Fitting a nanobody to a Lentzea exonuclease

The site on this exonuclease from Lentzea poses a problem of mixed chemistry. Acidic, basic and greasy side chains sit close together across strands, helices and loops. A binder has to cover the greasy ones while replacing the hydrogen bonds that the polar ones would otherwise make with water.

The target sequence: MGKGYAVVDVATTGPAPGDRVIEVAVVHLDASGRRTDEWCTLVDPRRDFGPRHGISPADVRGAPQFAGVAGELAARLSGRVFAAQDLTFCQGFLTAEYARLGHAFAVSGLSTGPLEAPRGIALQDARASARLLVRSLDRIGTVEPVRLEVPRTVRAYAMQRSGGAR

The starting nanobody: QVQLQESGGGLVQAGGSLRLSCAASGRTSSIYRMGWYRQAPGKERELVATISKGGSTNYADSVRGRFTIARDNAKNTVYLQMNSLNPEDTAVYYCNAVGPTPSGVGSDIYWGQGTQVTVSS

Predicted starting complex, target first:
């Protein structure tokens, strides 16, 4: 499977290290920069927050907690080069969320550079970041693809929700 | 399995107005974001406006102040009022809806067929 990219953007309850992820988006590019897939998900942070970029607590009520999406997200990152407009911000939030589940997120990645007109909508901003990445593909150095080992089981999530998610 | 049906497109002179409608049918109760995108010939599809179930809006800078998005949650319909139209607004306008998958992990993204808006000078 040659090189490919996972361009990621996250929306959060706020900018501070203790804040939580409320939306994740992933845009897949193949090695030539062709968009091959898109995915996004809401995440219930299980805390109150002021409305952020068109997402309110009511919008995330009933969404899975991060534990419920962590496996699918890992699968969508694995084998691809991780990229984001604000790499440190995105890595920091994902590292914190995976750490709360007992999983390391020690992932190298690329910054696509800042967007001129970010929308704050994770999927829209991931799409814009992917376009920036495509324009610079011939200047990108070597970065290791993501390797994550996180269980992708709905049953494990269901057990956690029924036993401890209260 | 959401179906989106746009209406309201057409030909209009610069300075004029149009109102686009998009009715959603099928599994609509879970849709958390609806909106409009547009695609002009030779360009990528771009965001015009979105509205969440709770009413929070987001607009592209190029349309802010001229376009207004509104949602009728009871009818699962969104409207785009387009005022002060100029020839650069000429495009196919696509309705978009986003809602969670049945499992709740991930979102399904739905598109309408598109409706042509042509603004003549």
């Amino acid at each position: 499977m040659g090189k490919g990219y996972a361009v990621v953007d996250v929306a959060t309850t706020g900018p501070a290290p203790g804040d939580r992820v409320i939306e994740v988006a992933v845009v897949h590019l193949d090695a030539s920069g062709r968009r091959t897939d898109e995915w996004c998900t809401l995440v219930d942070p299980r805390r109150d927050f002021g409305p952020r970029h068109g997402i309110s607590p009511a919008d995330v009520r009933g969404a899975p907690q991060f534990a419920g999406v962590a496996g699918e997200l890992a699968a969508r990152l694995s084998g691809r080069v991780f990229a984001a407009q604000d790499l440190t911000f995105c890595q920091g939030f994902l590292t914190a969320e995976y750490a709360r589940l007992g999983h390391a997120f020690a992932v190298s990645g690329l910054s696509t550079g800042p967007l001129e007109a970010p929308r704050g909508i994770a999927l829209q901003d991931a799409r814009a970041s992917a376009r920036l990445l495509v324009r610079s593909l011939d200047r990108i150095g070597t970065v290791e693809p993501v390797r994550l080992e996180v269980p992708r089981t709905v049953r494990a999530y269901a057990m956690q929700r029924s036993g401890g998610a209260r | 399995q959401v179906q989106l049906q746009e209406s309201g497109g057409g030909l209009v002179q610069a300075g004029g107005s149009l109102r686009l409608s998009c009715a959603a049918s099928g599994r609509t109760s879970s849709i958390y974001r609806m909106g409009w995108y547009r695609q002009a010939p030779g360009k990528e599809r771009e965001l015009v406006a979105t509205i969440s179930k709770g009413g929070s809006t987001n607009y592209a800078d190029s349309v802010r102040g001229r376009f207004t998005i509104a949602r009728d949650n009871a009818k699962n319909t969104v409207y785009l009022q387009m005022n002060s139209l100029n020839p650069e607004d000429t495009a196919v306008y696509y309705c978009n809806a986003v809602g969670p998958t049945p499992s709740g992990v991930g979102s399904d993204i739905y598109w309408g067929q598109g409706t042509q808006v042509t603004v003549s000078s």

All structures and binding effects here are computed from a model of the interface, and none is measured. Each variant makes one swap in the working design, the best so far. Nanobody residues are numbered sequentially, without an antibody numbering scheme, and its three binding loops are CDR1, CDR2 and CDR3.

1. Problem: Binder Y32, in CDR1, rests against target L42. Does Y32R make the nanobody a less effective binder? Solution: Yes, it is predicted to be far less effective. The model no longer settles on a reliable complex. An aromatic ring makes a good cover for leucine, and a flexible, charged arginine is probably a poor substitute.

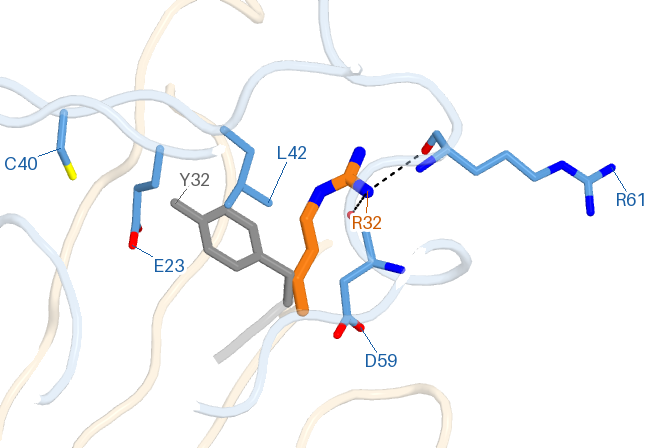
Y32R near target E23, C40 and L42, with the old side chain in gray, the new one in orange and target residues in blue. Throughout, dashed lines are the polar contacts of just the one model drawn; some don't hold up in repeat predictions, and the text doesn't count them.

2. Problem: Binder R33, also in CDR1, forms a salt bridge with target E23. In what direction, if any, would R33K move binding? Solution: Sharply downward, by prediction. The variant has no dependable pose. Lysine keeps the positive charge, so the glutamate seems to need arginine's longer reach or its flat tip, which can donate several hydrogen bonds.

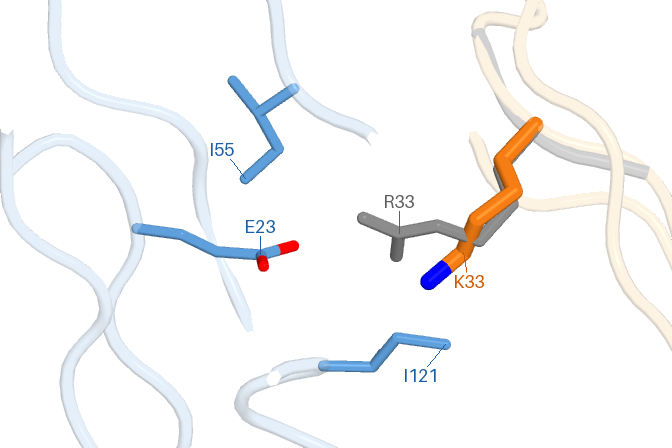
R33K laid onto the earlier design's pose, with target E23, I55 and I121.

3. Problem: Binder S56, in CDR2, lies against target G54. Does S56Y leave affinity intact? Solution: Yes, predicted affinity is about the same, and S56 stays. The tyrosine touches target H53 as well as G54, while binder I109 loses contact with target L123. There appears to be room for a ring here, but no net reward.

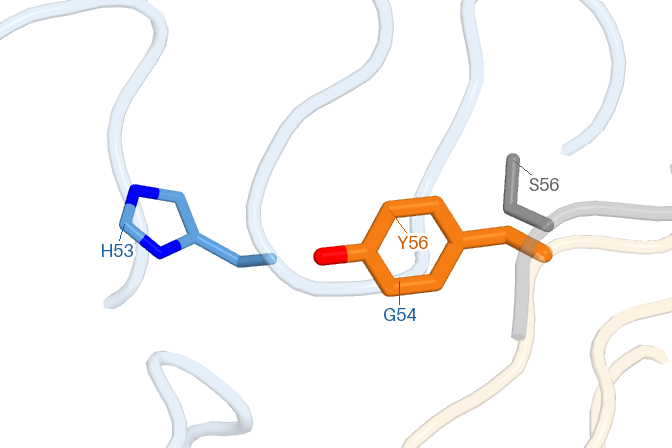
S56Y beside target H53 and G54.

4. Problem: The backbone of binder G106, in CDR3, hydrogen-bonds to target T41. Is binding preserved, improved or reduced following G106D? Solution: Greatly reduced, the model predicts. It cannot place the binder with confidence. Glycine allows close approach and unusual backbone angles, and aspartate may deny the loop both as it runs along the target strand.

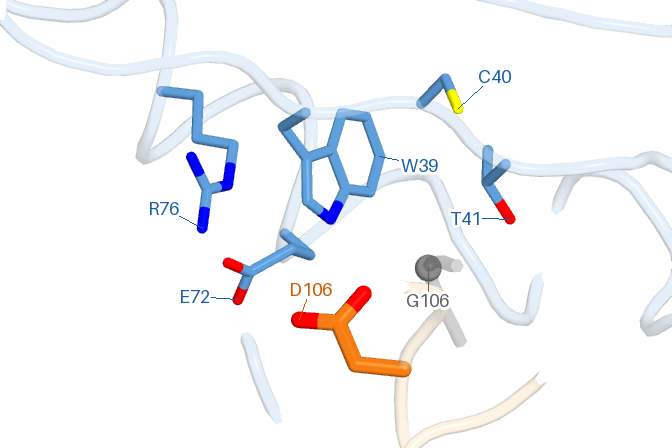
G106D laid onto the earlier design's pose, with target W39, C40, T41, E72 and R76.

5. Problem: Binder S107, in CDR3, sits against target C40, making one backbone-to-backbone hydrogen bond and a second bond to that residue's backbone. Is the S107L variant a weaker or stronger partner? Solution: Much weaker, in the prediction. No trustworthy complex emerges. Leucine lacks serine's hydroxyl and probably crowds a spot where the two chains must lie close.

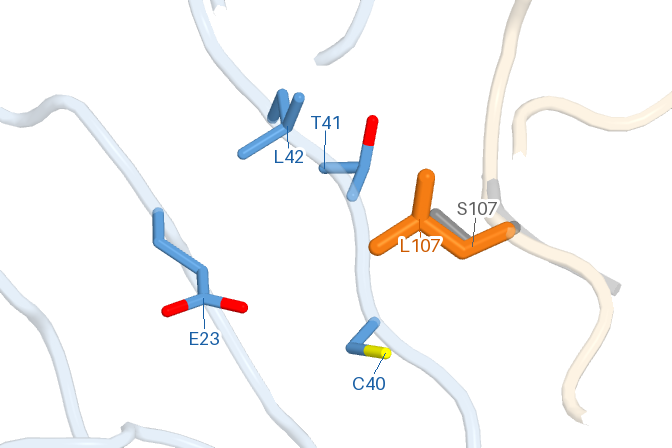
S107L with target E23, C40, T41 and L42.

6. Problem: Binder G104, in CDR3, only grazes target T41 and P64. Should we expect G104L to keep, gain or lose binding? Solution: It is expected to lose a great deal. The leucine merely brushes target R161, and the hydrogen bond from binder G106 to target T41 disappears. This glycine may matter for the shape it allows the loop to take.

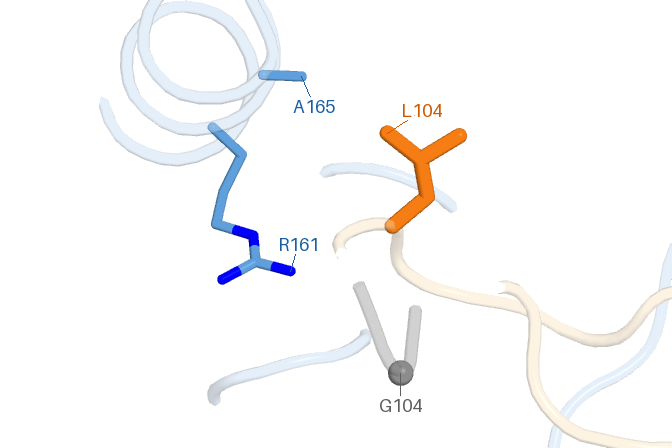
G104L with target R161 and A165, the old binder laid onto the new pose.

7. Problem: G104Q puts a polar side chain in place of that same glycine, with its faint contacts to target T41 and P64. Does it make the binder less effective? Solution: Yes, far less effective, as modelled. Glutamine finds no lasting partner. Binder V105 gains a backbone hydrogen bond to target W39 and binder I109 reaches target C40, but the G106 bond to T41 is lost again. With greasy and polar replacements faring alike, a shifted loop is the likely cause.

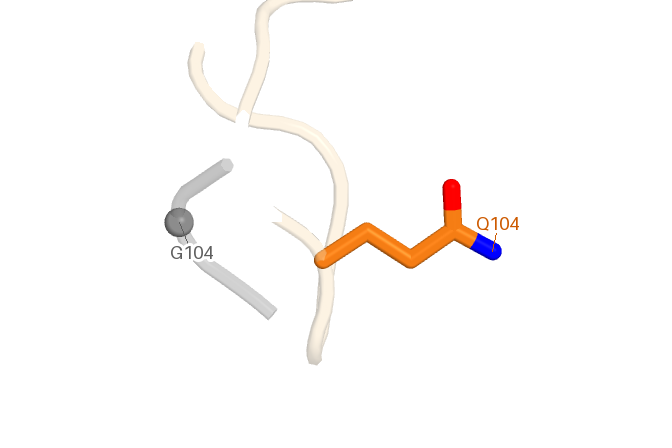
G104Q with the old binder laid onto the new pose and no target residue close enough to draw.

8. Problem: Binder G54, in CDR2, makes only glancing contact with target D59. Which way, if at all, would G54S move binding? Solution: Upward, the model predicts, and this variant becomes the working design. The serine hydrogen-bonds to target S56 and D59, and its backbone also bonds to D59. A small hydroxyl suits these polar partners, apparently enough to outweigh the lost packing of binder L47 against target R119.

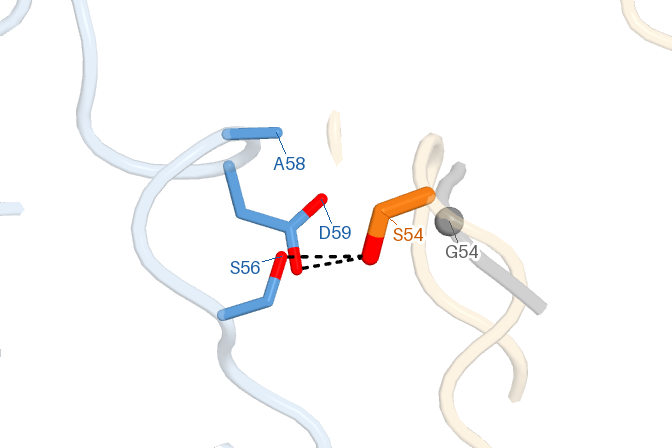
G54S with target S56, A58 and D59.

9. Problem: Binder K53, in CDR2, hydrogen-bonds to target D59 through its backbone. Does affinity survive K53R intact? Solution: Yes, computed affinity holds roughly steady, and K53 stays. Arginine only skims target A58, D59 and R61, and binder T50 loses its contact with target I121. Neither that loss nor the missing backbone bond seems to cost much.

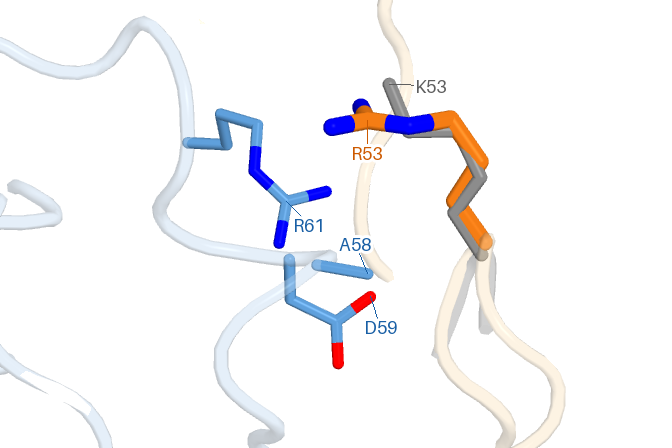
K53R near target A58, D59 and R61.

10. Problem: Binder I109, in CDR3, packs against target L123. Does I109L preserve, improve or reduce binding? Solution: It reduces predicted binding severely. Leucine still touches L123, so the contacts do not explain the drop. One possibility is that isoleucine's branch next to the backbone helps hold this stretch extended.

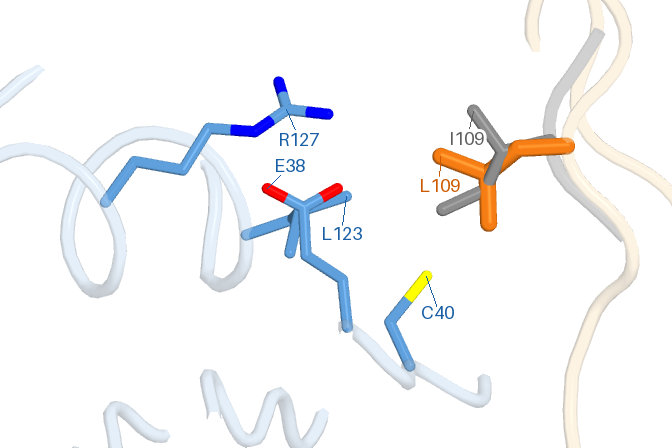
I109L among target E38, C40, L123 and R127.

11. Problem: S107G removes the side chain from the binder serine that nestles against target C40 and hydrogen-bonds to its backbone. Is this variant a weaker or stronger partner? Solution: Far weaker, by prediction. The backbone-to-backbone bond survives, but the other bond and the packing on C40 vanish, as does the contact between binder T50 and target I121. Since both larger and smaller residues fare badly, the hydroxyl itself probably matters.

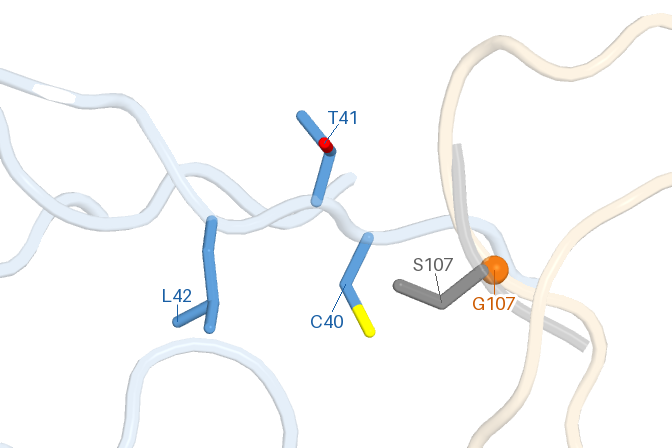
S107G beside target C40, T41 and L42.

12. Problem: G106L replaces the binder glycine whose backbone bonds to target T41, this time with an uncharged residue. Is it expected to keep, gain or lose binding? Solution: It is expected to lose heavily. The model finds no convincing arrangement for the pair. Leucine and aspartate give the same result, which points to bulk or backbone geometry more than charge.

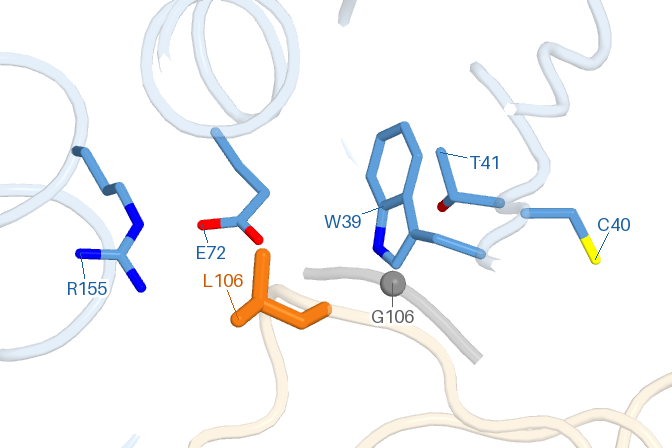
G106L with target W39, C40, T41, E72 and R155.

13. Problem: Binder P100, in CDR3, has no consistent contact with the target. Does P100F make the binder less effective? Solution: No, it is predicted to be more effective, and the swap joins G54S in the working design. Phenylalanine packs against target L42 and A63, although binder V105 lets go of target V69. The ring likely helps by burying greasy surface that proline leaves uncovered.

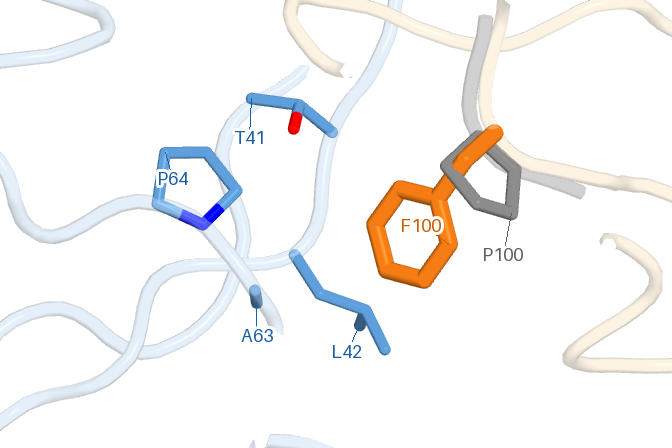
P100F with target T41, L42, A63 and P64.

14. Problem: Binder F100 now covers target L42 and A63. In what direction would F100W move binding? Solution: In neither; predicted binding stays about level, and F100 is kept. Tryptophan holds both contacts and extends to target P64 and A165. The smaller ring may already capture most of what this patch offers.

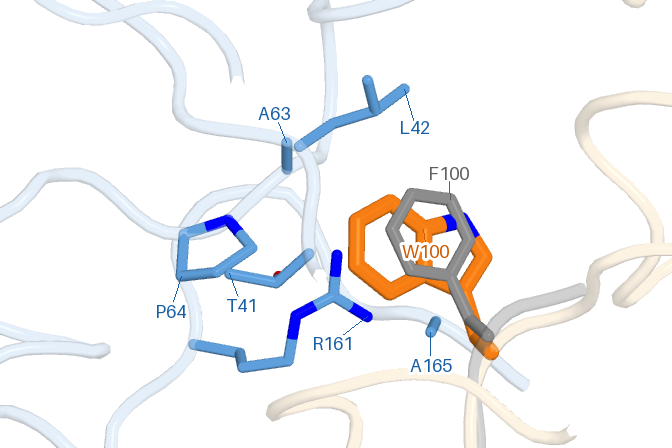
F100W with target T41, L42, A63, P64, R161 and A165.

15. Problem: Binder S107 still hugs target C40 and hydrogen-bonds to its backbone. Does S107I leave affinity intact? Solution: No, predicted affinity drops steeply. The pose becomes unreliable. Isoleucine, like leucine and glycine, has no hydroxyl to offer the target backbone, and its bulk may add to the trouble.

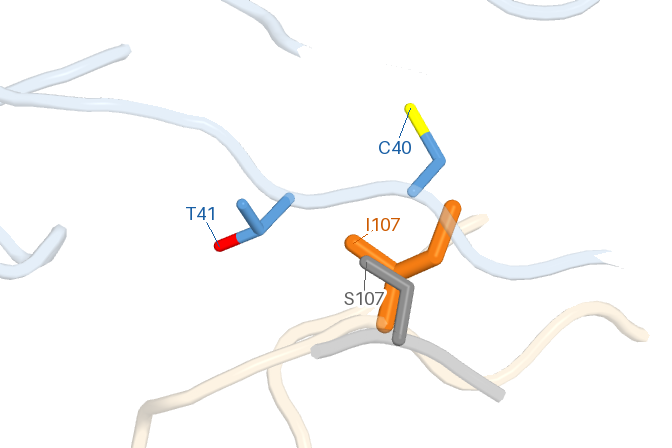
S107I next to target C40 and T41.

16. Problem: In the current working design, binder G106 only lightly touches target W39, C40 and T41. Is binding preserved, improved or reduced after G106E? Solution: Reduced, in the model, though less drastically than with the earlier swaps here. Glutamate packs on target W39 and forms a salt bridge with target R76, and binder V105 gains a backbone bond to W39. However, the new charge also sits near target E72. Repulsion may offset the gains, but losing glycine's compactness and flexibility is the explanation that fits all three replacements.

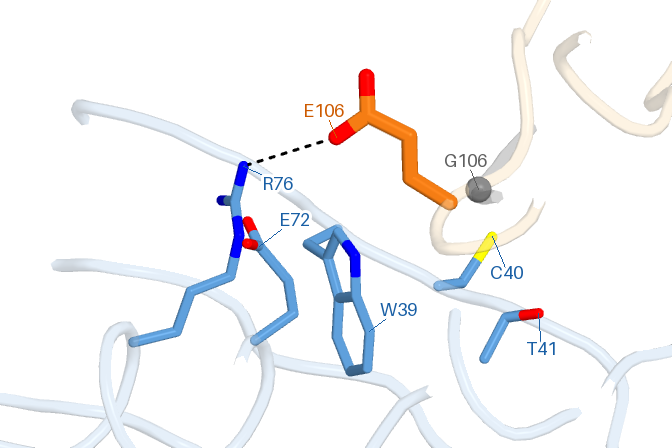
G106E with target W39, C40, T41, E72 and R76.

17. Problem: Binder S56 still lies against target G54. Is the S56A variant a weaker or stronger partner? Solution: Apparently neither, going by the prediction, so S56 stays. Alanine keeps the same contact. With tyrosine also tolerated, neither the hydroxyl nor the size of this side chain seems important.

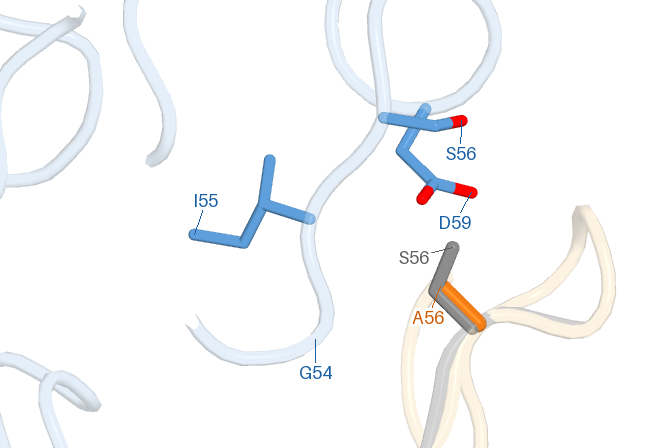
S56A near target G54, I55, S56 and D59.

The best design overall carries G54S and P100F. Its modelled interface is confident, and its predicted binding is far better than that of the starting nanobody.

The final sequence: QVQLQESGGGLVQAGGSLRLSCAASGRTSSIYRMGWYRQAPGKERELVATISKSGSTNYADSVRGRFTIARDNAKNTVYLQMNSLNPEDTAVYYCNAVGFTPSGVGSDIYWGQGTQVTVSS

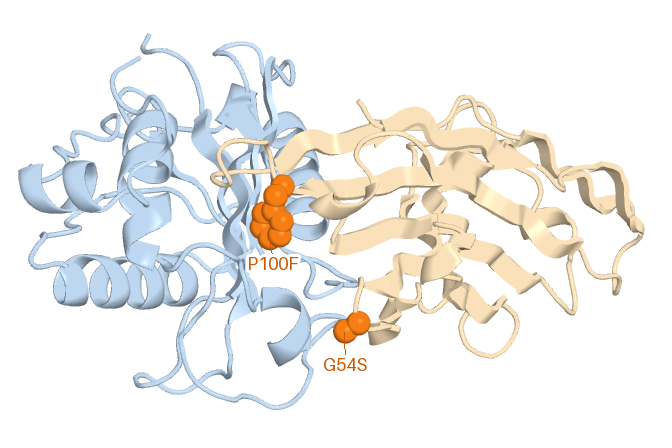
The whole final complex, with the target in pale blue, the binder in pale orange and the side chains that differ from the start as orange spheres.

For this target, the predictions favor a binder that fits closely along the strand containing target C40, T41 and L42. That means serine at binder 107 to hydrogen-bond with the C40 backbone, glycines at binder 104 and 106, and isoleucine at binder 109 against target L123. They favor aromatic cover for target L42, from tyrosine at binder 32 and phenylalanine or tryptophan at binder 100. On the polar side, they favor arginine at binder 33 for target E23 and serine at binder 54 for target S56 and D59.

Binder positions 53 and 56 tolerate the swaps tried. The framework salt bridges, from binder E44 to target R131 and binder D61 to target R119, persist in the final model, but no swap tests their worth. The predictions argue against adding side chains at the two CDR3 glycines, removing the hydroxyl at binder 107 or trading the ring at binder 32 for a charge. They also warn against seemingly mild exchanges, namely lysine for arginine at binder 33 and leucine for isoleucine at binder 109.